A nanobody against a bacterial nucleotidyltransferase domain

The target was a bacterial protein containing a polymerase beta nucleotidyltransferase domain, and the sequence used may represent just one domain of it. The site was a largely helical surface that mixed aromatic, aliphatic and charged side chains. All structures and outcomes here were predicted rather than measured, and real binding may differ.

Target sequence: MKLGFKSIQEILSKHPQVLFSYLFGSFAKGKTHAASDLDIGVYVSENNEVKREALLDSIYNDLVKSKLPASLDLVDLRKLPSHVSYEIVAKGQILMCRDEKERIEFSCRVLREYFDMEYYRQRYYKKMMDRIEGGRFGHL

Starting nanobody (VHH) sequence: QVQLQESGGGLVQAGGSLRLSCAASGNTSSILTMGWYRQAPGKEREFVAGILDEITVYADSVKGRFTISRDNAKNTVYLQMNSLKPEDTAVYYCAATGRYDGTTYWGQGTQVTVSS

Co-folded model of the target and the binder:
């Protein structure tokens, strides 16, 4: 583990309301370049959105005081669109987890929503392509 | 390119069991998730069960009766269907999502008919 990641894990672990966290994006894939952001998602126990935002600000400030390998992009895992959440759950790396049950339940909700919508996504794309090829304005 | 082949469908009495299989071939290393959908006559295709690594998810209508499992060595997913009901009658489709681009691959479907 690179030194920055161990510090990140330690800082996240000191925040008692952080139940689990993922590394995602280019750093999780090992395909970084000079302009890459450090993408970190956190799931906190606080249910109130405004209070969660304050918690994320506090976590962000603690993380940027440490020596990070890149610019930090810290996101609330409870606020993401289903396709982004799917990418994190399916392709991300766990940074820390103090509540495995909640992490599994989150993953199940993310995957269920993704699978429910997958058929409709494909159907919508097909309808859009059919309209373009069909040329409703007299195209050949 | 990924190909999916379902098997195990058929006619069964209500309360009975069936096990569906779906074997993946081709560029199977590109597969991230696998799952099952179904489509009854006159209805839209709906999600049944899905699997990513050790995480399994189910539609409410089948939870507790159906079990999805995956054999990564064989690139095969299974759907064990117990306590079958006439409303489970449908064409069941295997689906796989790609790791790199989110492409969904579909099987041809296998008919499951549950008689009362």
């Amino acid at each position: 583990m690179k030194l920055g990641f161990k510090s990140i894990q330690e800082i996240l672990s000191k925040h008692p309301q952080v139940l689990f966290s993922y590394l995602f994006g280019s750093f999780a894939k090992g395909k970084t370049h000079a302009a890459s952001d450090l993408d970190i998602g956190v799931y906190v126990s606080e249910n109130n959105e405004v209070k969660r935002e304050a918690l994320l600000d506090s976590i962000y400030n603690d993380l940027v005081k440490s020596k990070l390998p890149a610019s930090l992009d810290l996101v609330d895992l409870r606020k993401l669109p289903s396709h982004v959440s799917y990418e994190i759950v399916a392709k991300g790396q766990i940074l820390m987890c103090r509540d495995e049950k909640e992490r599994i339940e989150f993953s199940c909700r993310v995957l269920r929503e993704y699978f429910d919508m997958e058929y409709y996504r494909q159907r919508y794309y097909k309808k859009m392509m059919d309209r373009i090829e069909g040329g409703r304005f007299g195209h050949l | 390119q990924v190909q999916l082949q379902e098997s195990g469908g058929g006619l069964v009495q209500a309360g009975g069991s069936l096990r569906l299989s779906c074997a993946a071939s081709g560029n199977t290393s590109s597969i991230l998730t696998m799952g099952w959908y179904r489509q009854a006559p006159g209805k839209e295709r709906e999600f049944v069960a899905g699997i990513l690594d050790e995480i399994t998810v189910y539609a409410d209508s089948v939870k507790g009766r159906f079990t999805i499992s995956r054999d990564n060595a064989k690139n095969t997913v299974y759907l064990q269907m117990n306590s079958l009901k006439p409303e489970d009658t449908a064409v069941y489709y295997c689906a796989a999502t790609g790791r790199y681009d989110g492409t969904t691959y579909w099987g041809q479907g296998t008919q499951v008919t549950v008689s009362s």

Numbering is sequential along each chain, with no antibody scheme applied. In the starting model, the binder's CDR1 lay against the target's Tyr86, Ala90, Lys91 and Phe115. CDR2 covered a nonpolar patch around target Cys108 and Leu111, the framework met Arg112 and Phe115, and CDR3 reached Tyr86, Lys91 and Glu118. Each mutant was made from, and compared with, the best design so far, called the baseline.

The binder with Leu52 to Phe was predicted to underperform the baseline by a wide margin. This CDR2 leucine had rested against the target's Val89, Ala90 and Leu111, whereas the mutant could not be docked reliably. A rigid ring may have been a poor fit for that aliphatic patch.

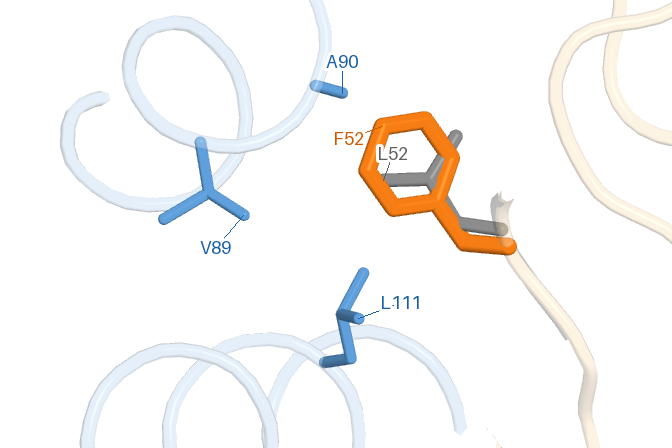
Leu52 to Phe beside target Val89, Ala90 and Leu111, with the old side chain in gray, the new one in orange and target residues in blue. Only one of the repeated predictions is pictured each time, with dashes for its possible hydrogen bonds; the text goes by what most predictions agree on, which may be fewer bonds.

Arg99 to Tyr, in CDR3, was likely beneficial for binding, according to the model. The backbone hydrogen bond to target Lys91 survived, and the ring now lay against that lysine, although binder Thr97 lost its hydrogen bond to target Tyr86. Removing a positive charge beside a lysine may also have helped. This mutant became the baseline.

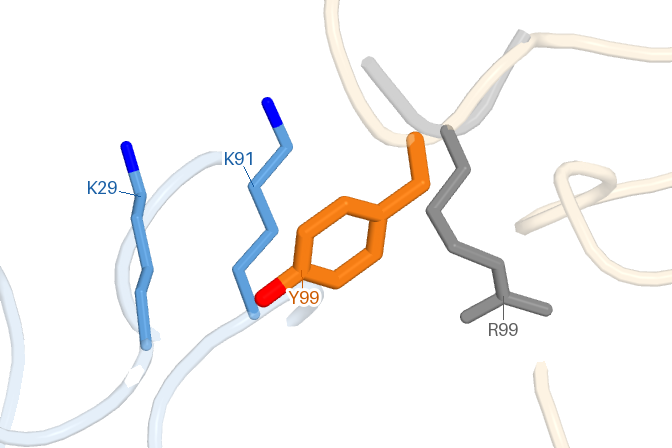
Arg99 to Tyr near target Lys29 and Lys91.

Our calculations indicated that Gly50 to Tyr strongly disfavored complex formation. The CDR2 glycine had only grazed target Phe115, and with tyrosine no convincing complex emerged. The target probably sat too close here to admit a large side chain.

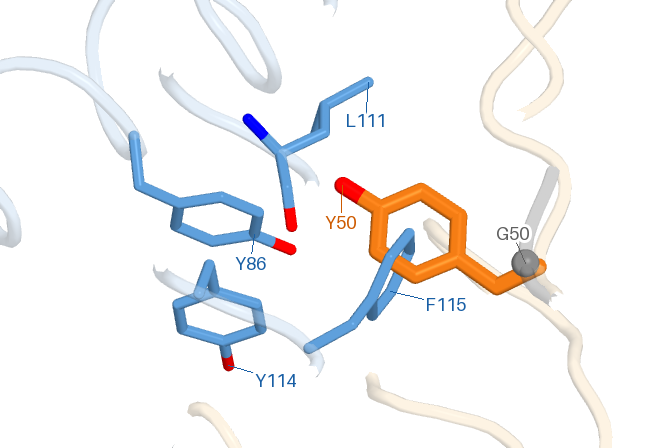
Gly50 to Tyr, laid onto the earlier pose, with target Tyr86, Leu111, Tyr114 and Phe115.

The binder bearing Leu32 to Val, Val57 to Tyr, Thr97 to Ile and Tyr99 to Glu was expected to engage the target far less tightly than the baseline. Its placement was uncertain, and no single substitution could be blamed. Binder Val57 had nestled among the target's Cys108, Leu111, Arg112 and Phe115, where tyrosine might crowd, while shortening Leu32 could have cost contact with target Ala90 and Lys91.

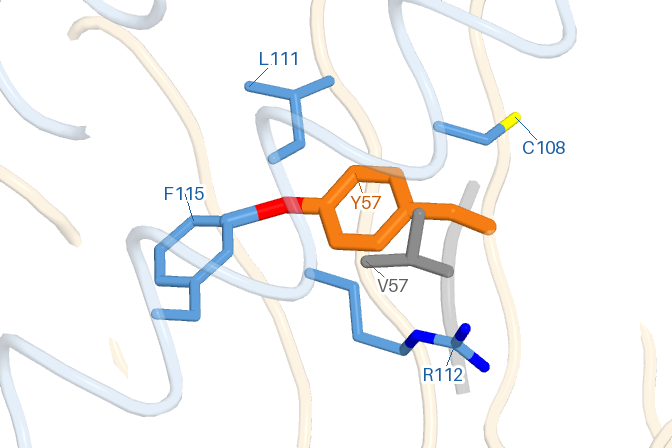
Val57 to Tyr with target Cys108, Leu111, Arg112 and Phe115.

Another mutant combined Thr33 to Ile, Val57 to Lys, Tyr58 to Arg and Thr104 to Val, and its predicted hold was much looser. No dependable binding mode was found. The substitutions put positive charge near target Arg112 and removed the hydroxyl of binder Thr104, which had hydrogen bonded to target Glu118 and Gln122. Either could have hurt, as could extra bulk at position 33.

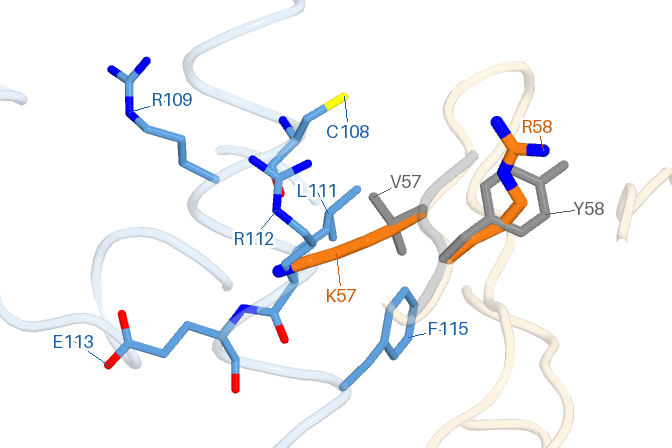
Val57 to Lys and Tyr58 to Arg, laid onto the earlier pose, with target residues including Leu111, Arg112 and Phe115.

Leu52 to Phe, now in the Tyr99 background, was predicted to underperform the baseline. This time the complex could be modelled, and the ring touched the same target residues as leucine, Val89, Ala90 and Leu111. Binder Val57, however, lost contact with Leu111, suggesting that the extra bulk disturbed a neighbor without gaining anything.

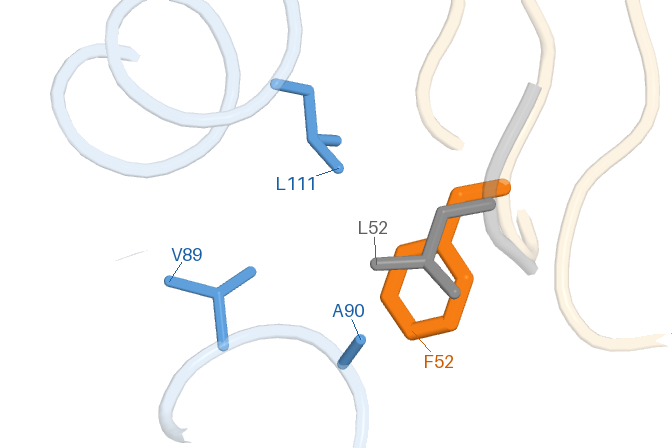
Leu52 to Phe with target Val89, Ala90 and Leu111.

Leu32 to Ser together with Tyr99 to His was computed to be detrimental to binding. Histidine kept tyrosine's contacts with target Lys91, while serine traded leucine's packing on Ala90 and Lys91 for a hydrogen bond to target Tyr86. Binder Thr33 and Glu54 also gained contacts, so the lost nonpolar packing was a plausible but unproven cause.

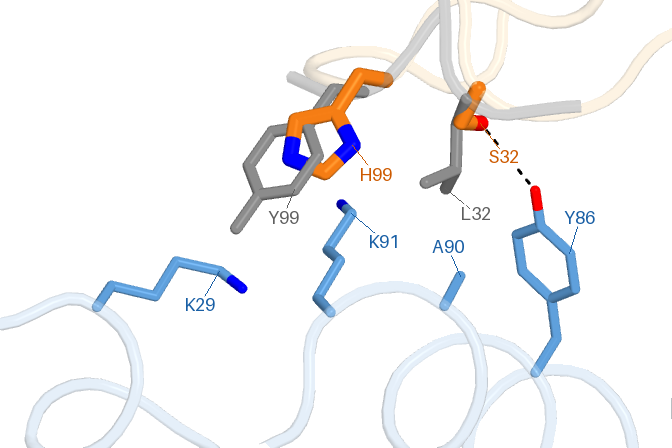
Tyr99 to His and Leu32 to Ser with target Lys29, Tyr86, Ala90 and Lys91.

The calculations indicated that Asp53 to Arg with Thr97 to Met favored complex formation. The CDR2 aspartate had made no lasting contact, but arginine lay against target Ala90 and hydrogen bonded to the backbone of Val89 and Ala90. In CDR3, threonine had only brushed the target, whereas the longer, flexible methionine settled against Tyr114 and Phe115. Binder Thr33 also gained a hydrogen bond to target Tyr86, and Tyr37 gained packing against Phe115. Both substitutions were carried forward.

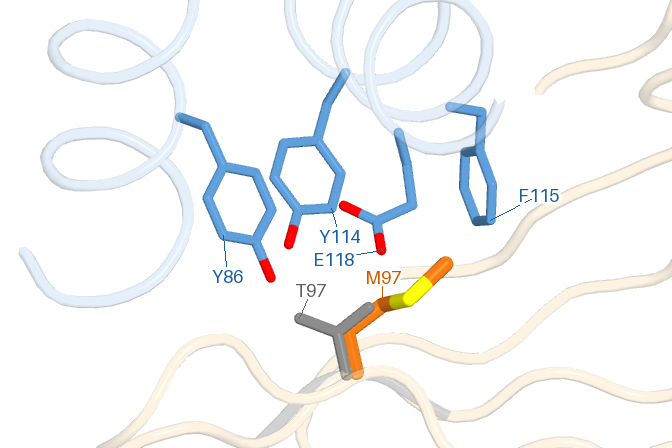
Thr97 to Met with target Tyr86, Tyr114, Phe115 and Glu118.

With Gly50 to Asp and Ala59 to Lys, the binder was expected to engage the target much less tightly, and it could not be placed with confidence. The original residues had made only glancing contacts. Aspartate would bury a charge beside target Leu111 and Phe115, and lysine would approach the like charge of target Arg112, so both were suspect.

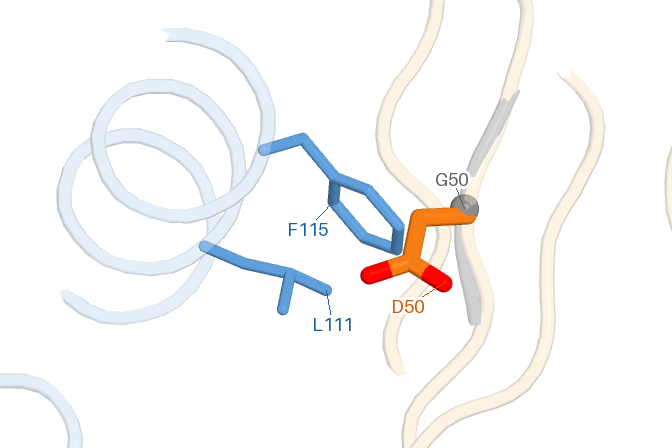
Gly50 to Asp, laid onto the earlier pose, with target Leu111 and Phe115.

Thr33 to Tyr, Leu52 to Met, Met97 to Leu and Tyr99 to Lys together loosened the predicted hold greatly. All four positions had touched the target, and the mutant gave no trustworthy structure to separate their effects. Tyrosine may have been too large for the place of binder Thr33 against target Tyr86 and Phe115, and lysine brought positive charge back beside target Lys91.

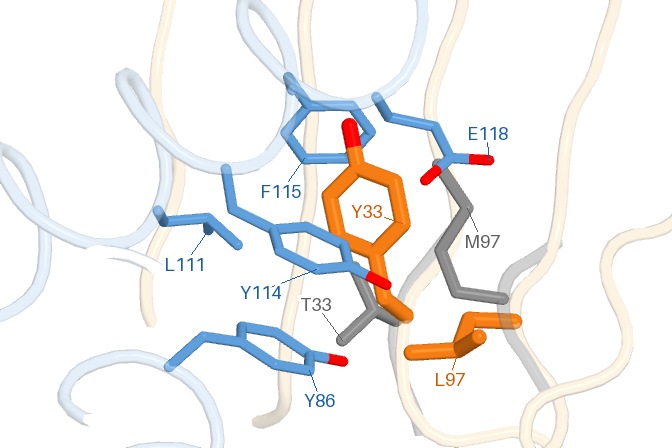
Met97 to Leu and Thr33 to Tyr, laid onto the earlier pose, with target Tyr86, Leu111, Tyr114, Phe115 and Glu118.

The binder with Tyr99 to Phe was predicted to roughly match the baseline. Both the backbone hydrogen bond and the ring contact with target Lys91 remained, so the hydroxyl apparently contributed little. The baseline kept tyrosine.

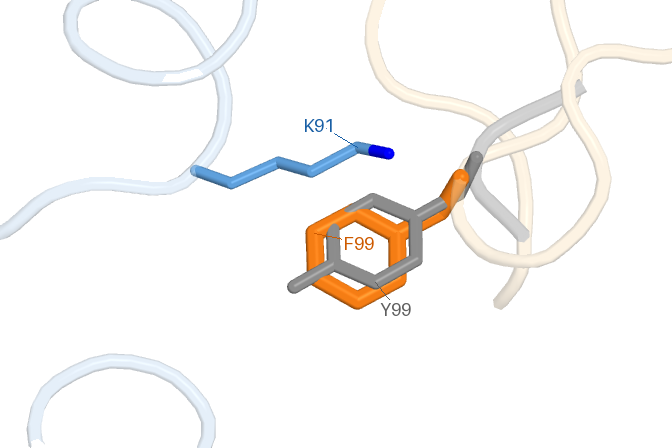
Tyr99 to Phe with target Lys91.

Glu54 to Val, Ala59 to Glu, Tyr100 to Asp and Gly102 to Trp were together computed to benefit binding. Where glycine had made no steady contact, tryptophan spread across target His83, Tyr124 and Tyr125, and its backbone hydrogen bonded to Gln122. Binder Glu59 formed a salt bridge with target Arg112. Val54 gave up a salt bridge to target Arg103 but removed a like charge near target Glu100, while binder Asp100, like the tyrosine before it, had no stable partner. The new aromatic packing was the most conspicuous gain, though its share could not be isolated. All four substitutions entered the baseline.

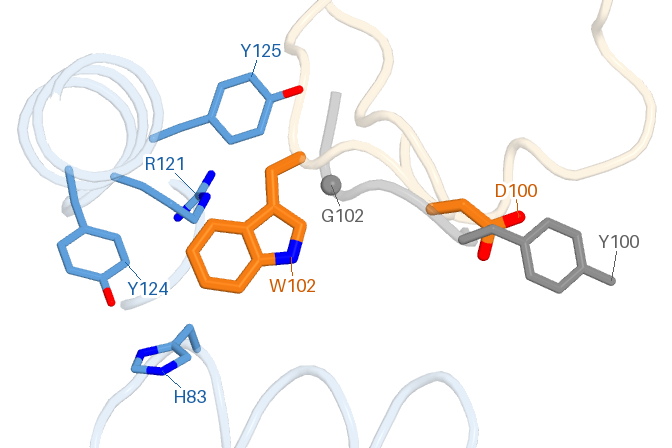
Gly102 to Trp and Tyr100 to Asp with target His83, Arg121, Tyr124 and Tyr125.

Our calculations indicated that Tyr99 to Gly favored complex formation. Position 99 itself now hardly touched target Lys91, but other binder residues took over: Gly98 made the backbone hydrogen bond, Asp100 formed a salt bridge, and Leu32 regained its packing against the lysine. The ring had been useful relative to arginine, but with Asp100 present, a flexible glycine probably let the loop find a better arrangement. This became the baseline.

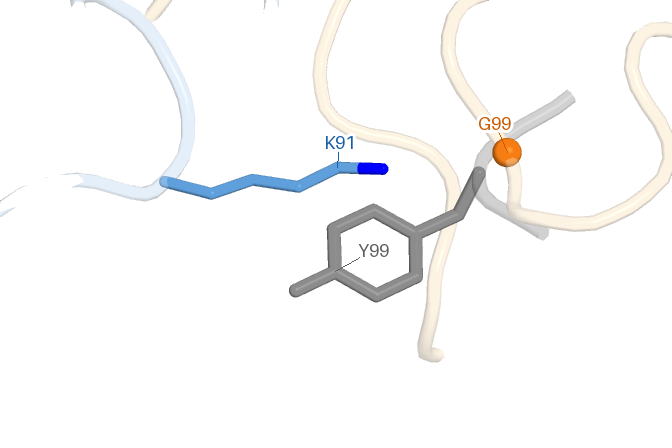
Tyr99 to Gly with target Lys91.

The binder bearing Gly35 to Met and Gly98 to Ser was expected to engage the target far less tightly. Ser98 lost the backbone hydrogen bond to target Lys91. Met35, in CDR1, pressed against target Phe115, which glycine had only skimmed, but binder Tyr37 lost its packing there, as did Thr33 on target Tyr86 and Val57 on Arg112. Despite some gains elsewhere, the methionine may have wedged the surfaces apart, though either substitution could have been responsible.

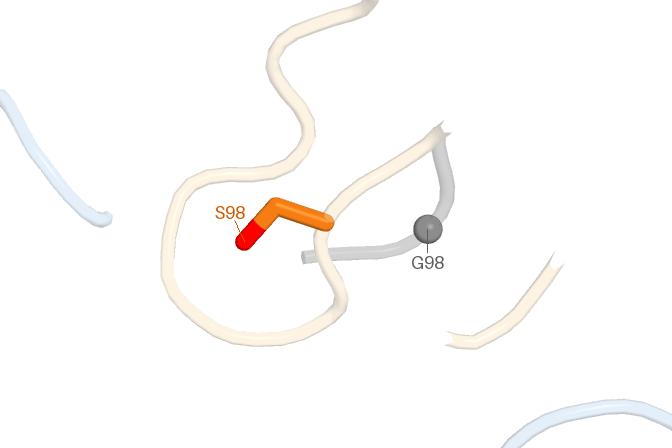
Gly98 to Ser, with the old binder laid onto the new pose and no target residue near enough to draw.

Gly98 to Arg, on its own, loosened the predicted hold. Arginine found no steady partner, and the backbone hydrogen bond to target Lys91 moved to binder Gly99. Binder Asp100 lost its salt bridge to that lysine, and Trp102 its hydrogen bond to target Gln122. As with serine, the loop may have needed a backbone shape that glycine adopts more easily.

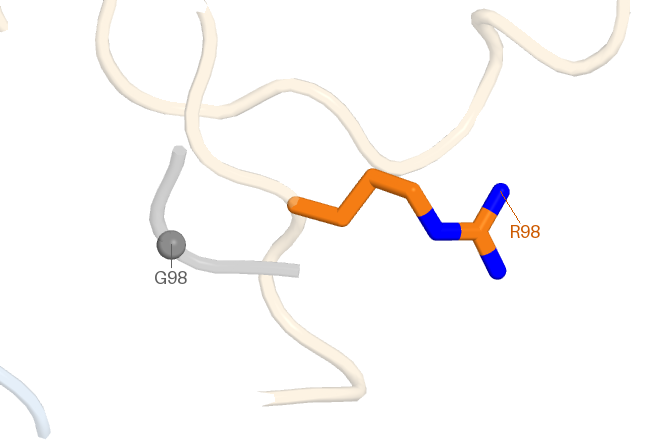
Gly98 to Arg, with the old binder laid onto the new pose and no target residue near enough to draw.

The binder with Met97 to Thr was predicted to fall far below the baseline. Threonine touched and hydrogen bonded to target Tyr114 but no longer reached Phe115. Binder Leu32 lost contact with target Ala90, Gly98 with Lys91, and Trp102 with Arg121. This reversion isolated the value of methionine in this background, and suggested that its reach helped seat the whole CDR3 loop.

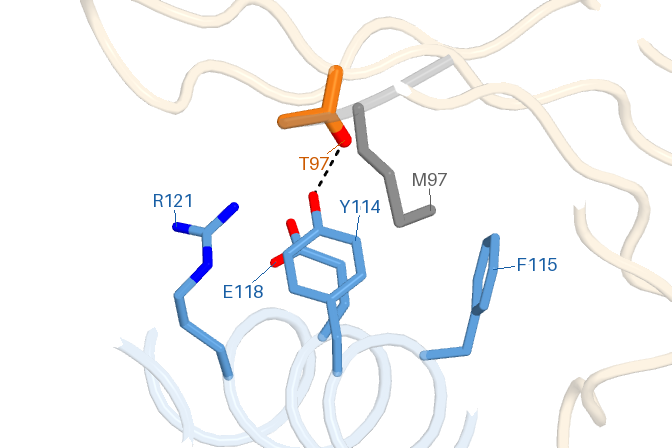
Met97 to Thr with target Tyr114, Phe115, Glu118 and Arg121.

The best design overall was the one obtained with Tyr99 to Gly, which also carried Arg53, Val54, Glu59, Met97, Asp100 and Trp102. It was predicted to bind far better than the starting nanobody, with a confidently modelled interface.

Final sequence: QVQLQESGGGLVQAGGSLRLSCAASGNTSSILTMGWYRQAPGKEREFVAGILRVITVYEDSVKGRFTISRDNAKNTVYLQMNSLKPEDTAVYYCAAMGGDDWTTYWGQGTQVTVSS

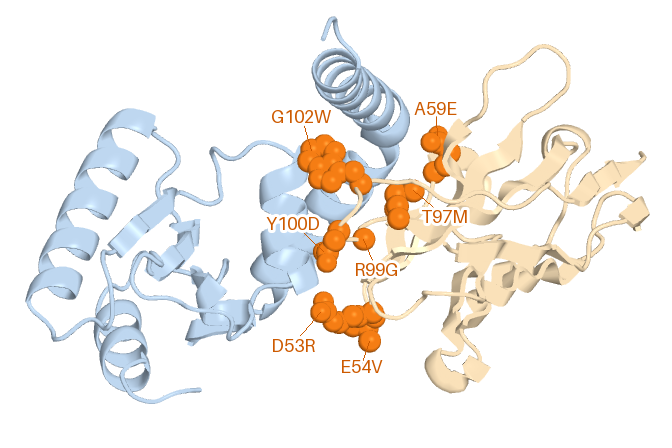
The whole final complex, with the target in pale blue, the binder in pale orange and side chains that differ from the start as orange spheres.

The predictions favored a binder that closely covered the target's nonpolar center around Leu111, Tyr114 and Phe115. Moderate aliphatic side chains did this at binder positions 52, 55 and 57, along with methionine at 97 and the framework aromatics Tyr37 and Phe47. At the rim, the favored design used Leu32 and Arg53 against target Ala90, Thr33 to hydrogen bond with Tyr86, and Thr104 to do so with Glu118 and Gln122. In CDR3, glycines at 98 and 99 followed by Asp100 suited target Lys91, and a large aromatic at 102 covered His83, Arg121, Tyr124 and Tyr125. The predictions argued against rings at binder positions 50 and 52, a short polar residue at 97, and replacing Gly98. Less certainly, since these came only in combinations, they disfavored bulk at 33, 35 and 57, charge at 50, and positive side chains near target Arg112.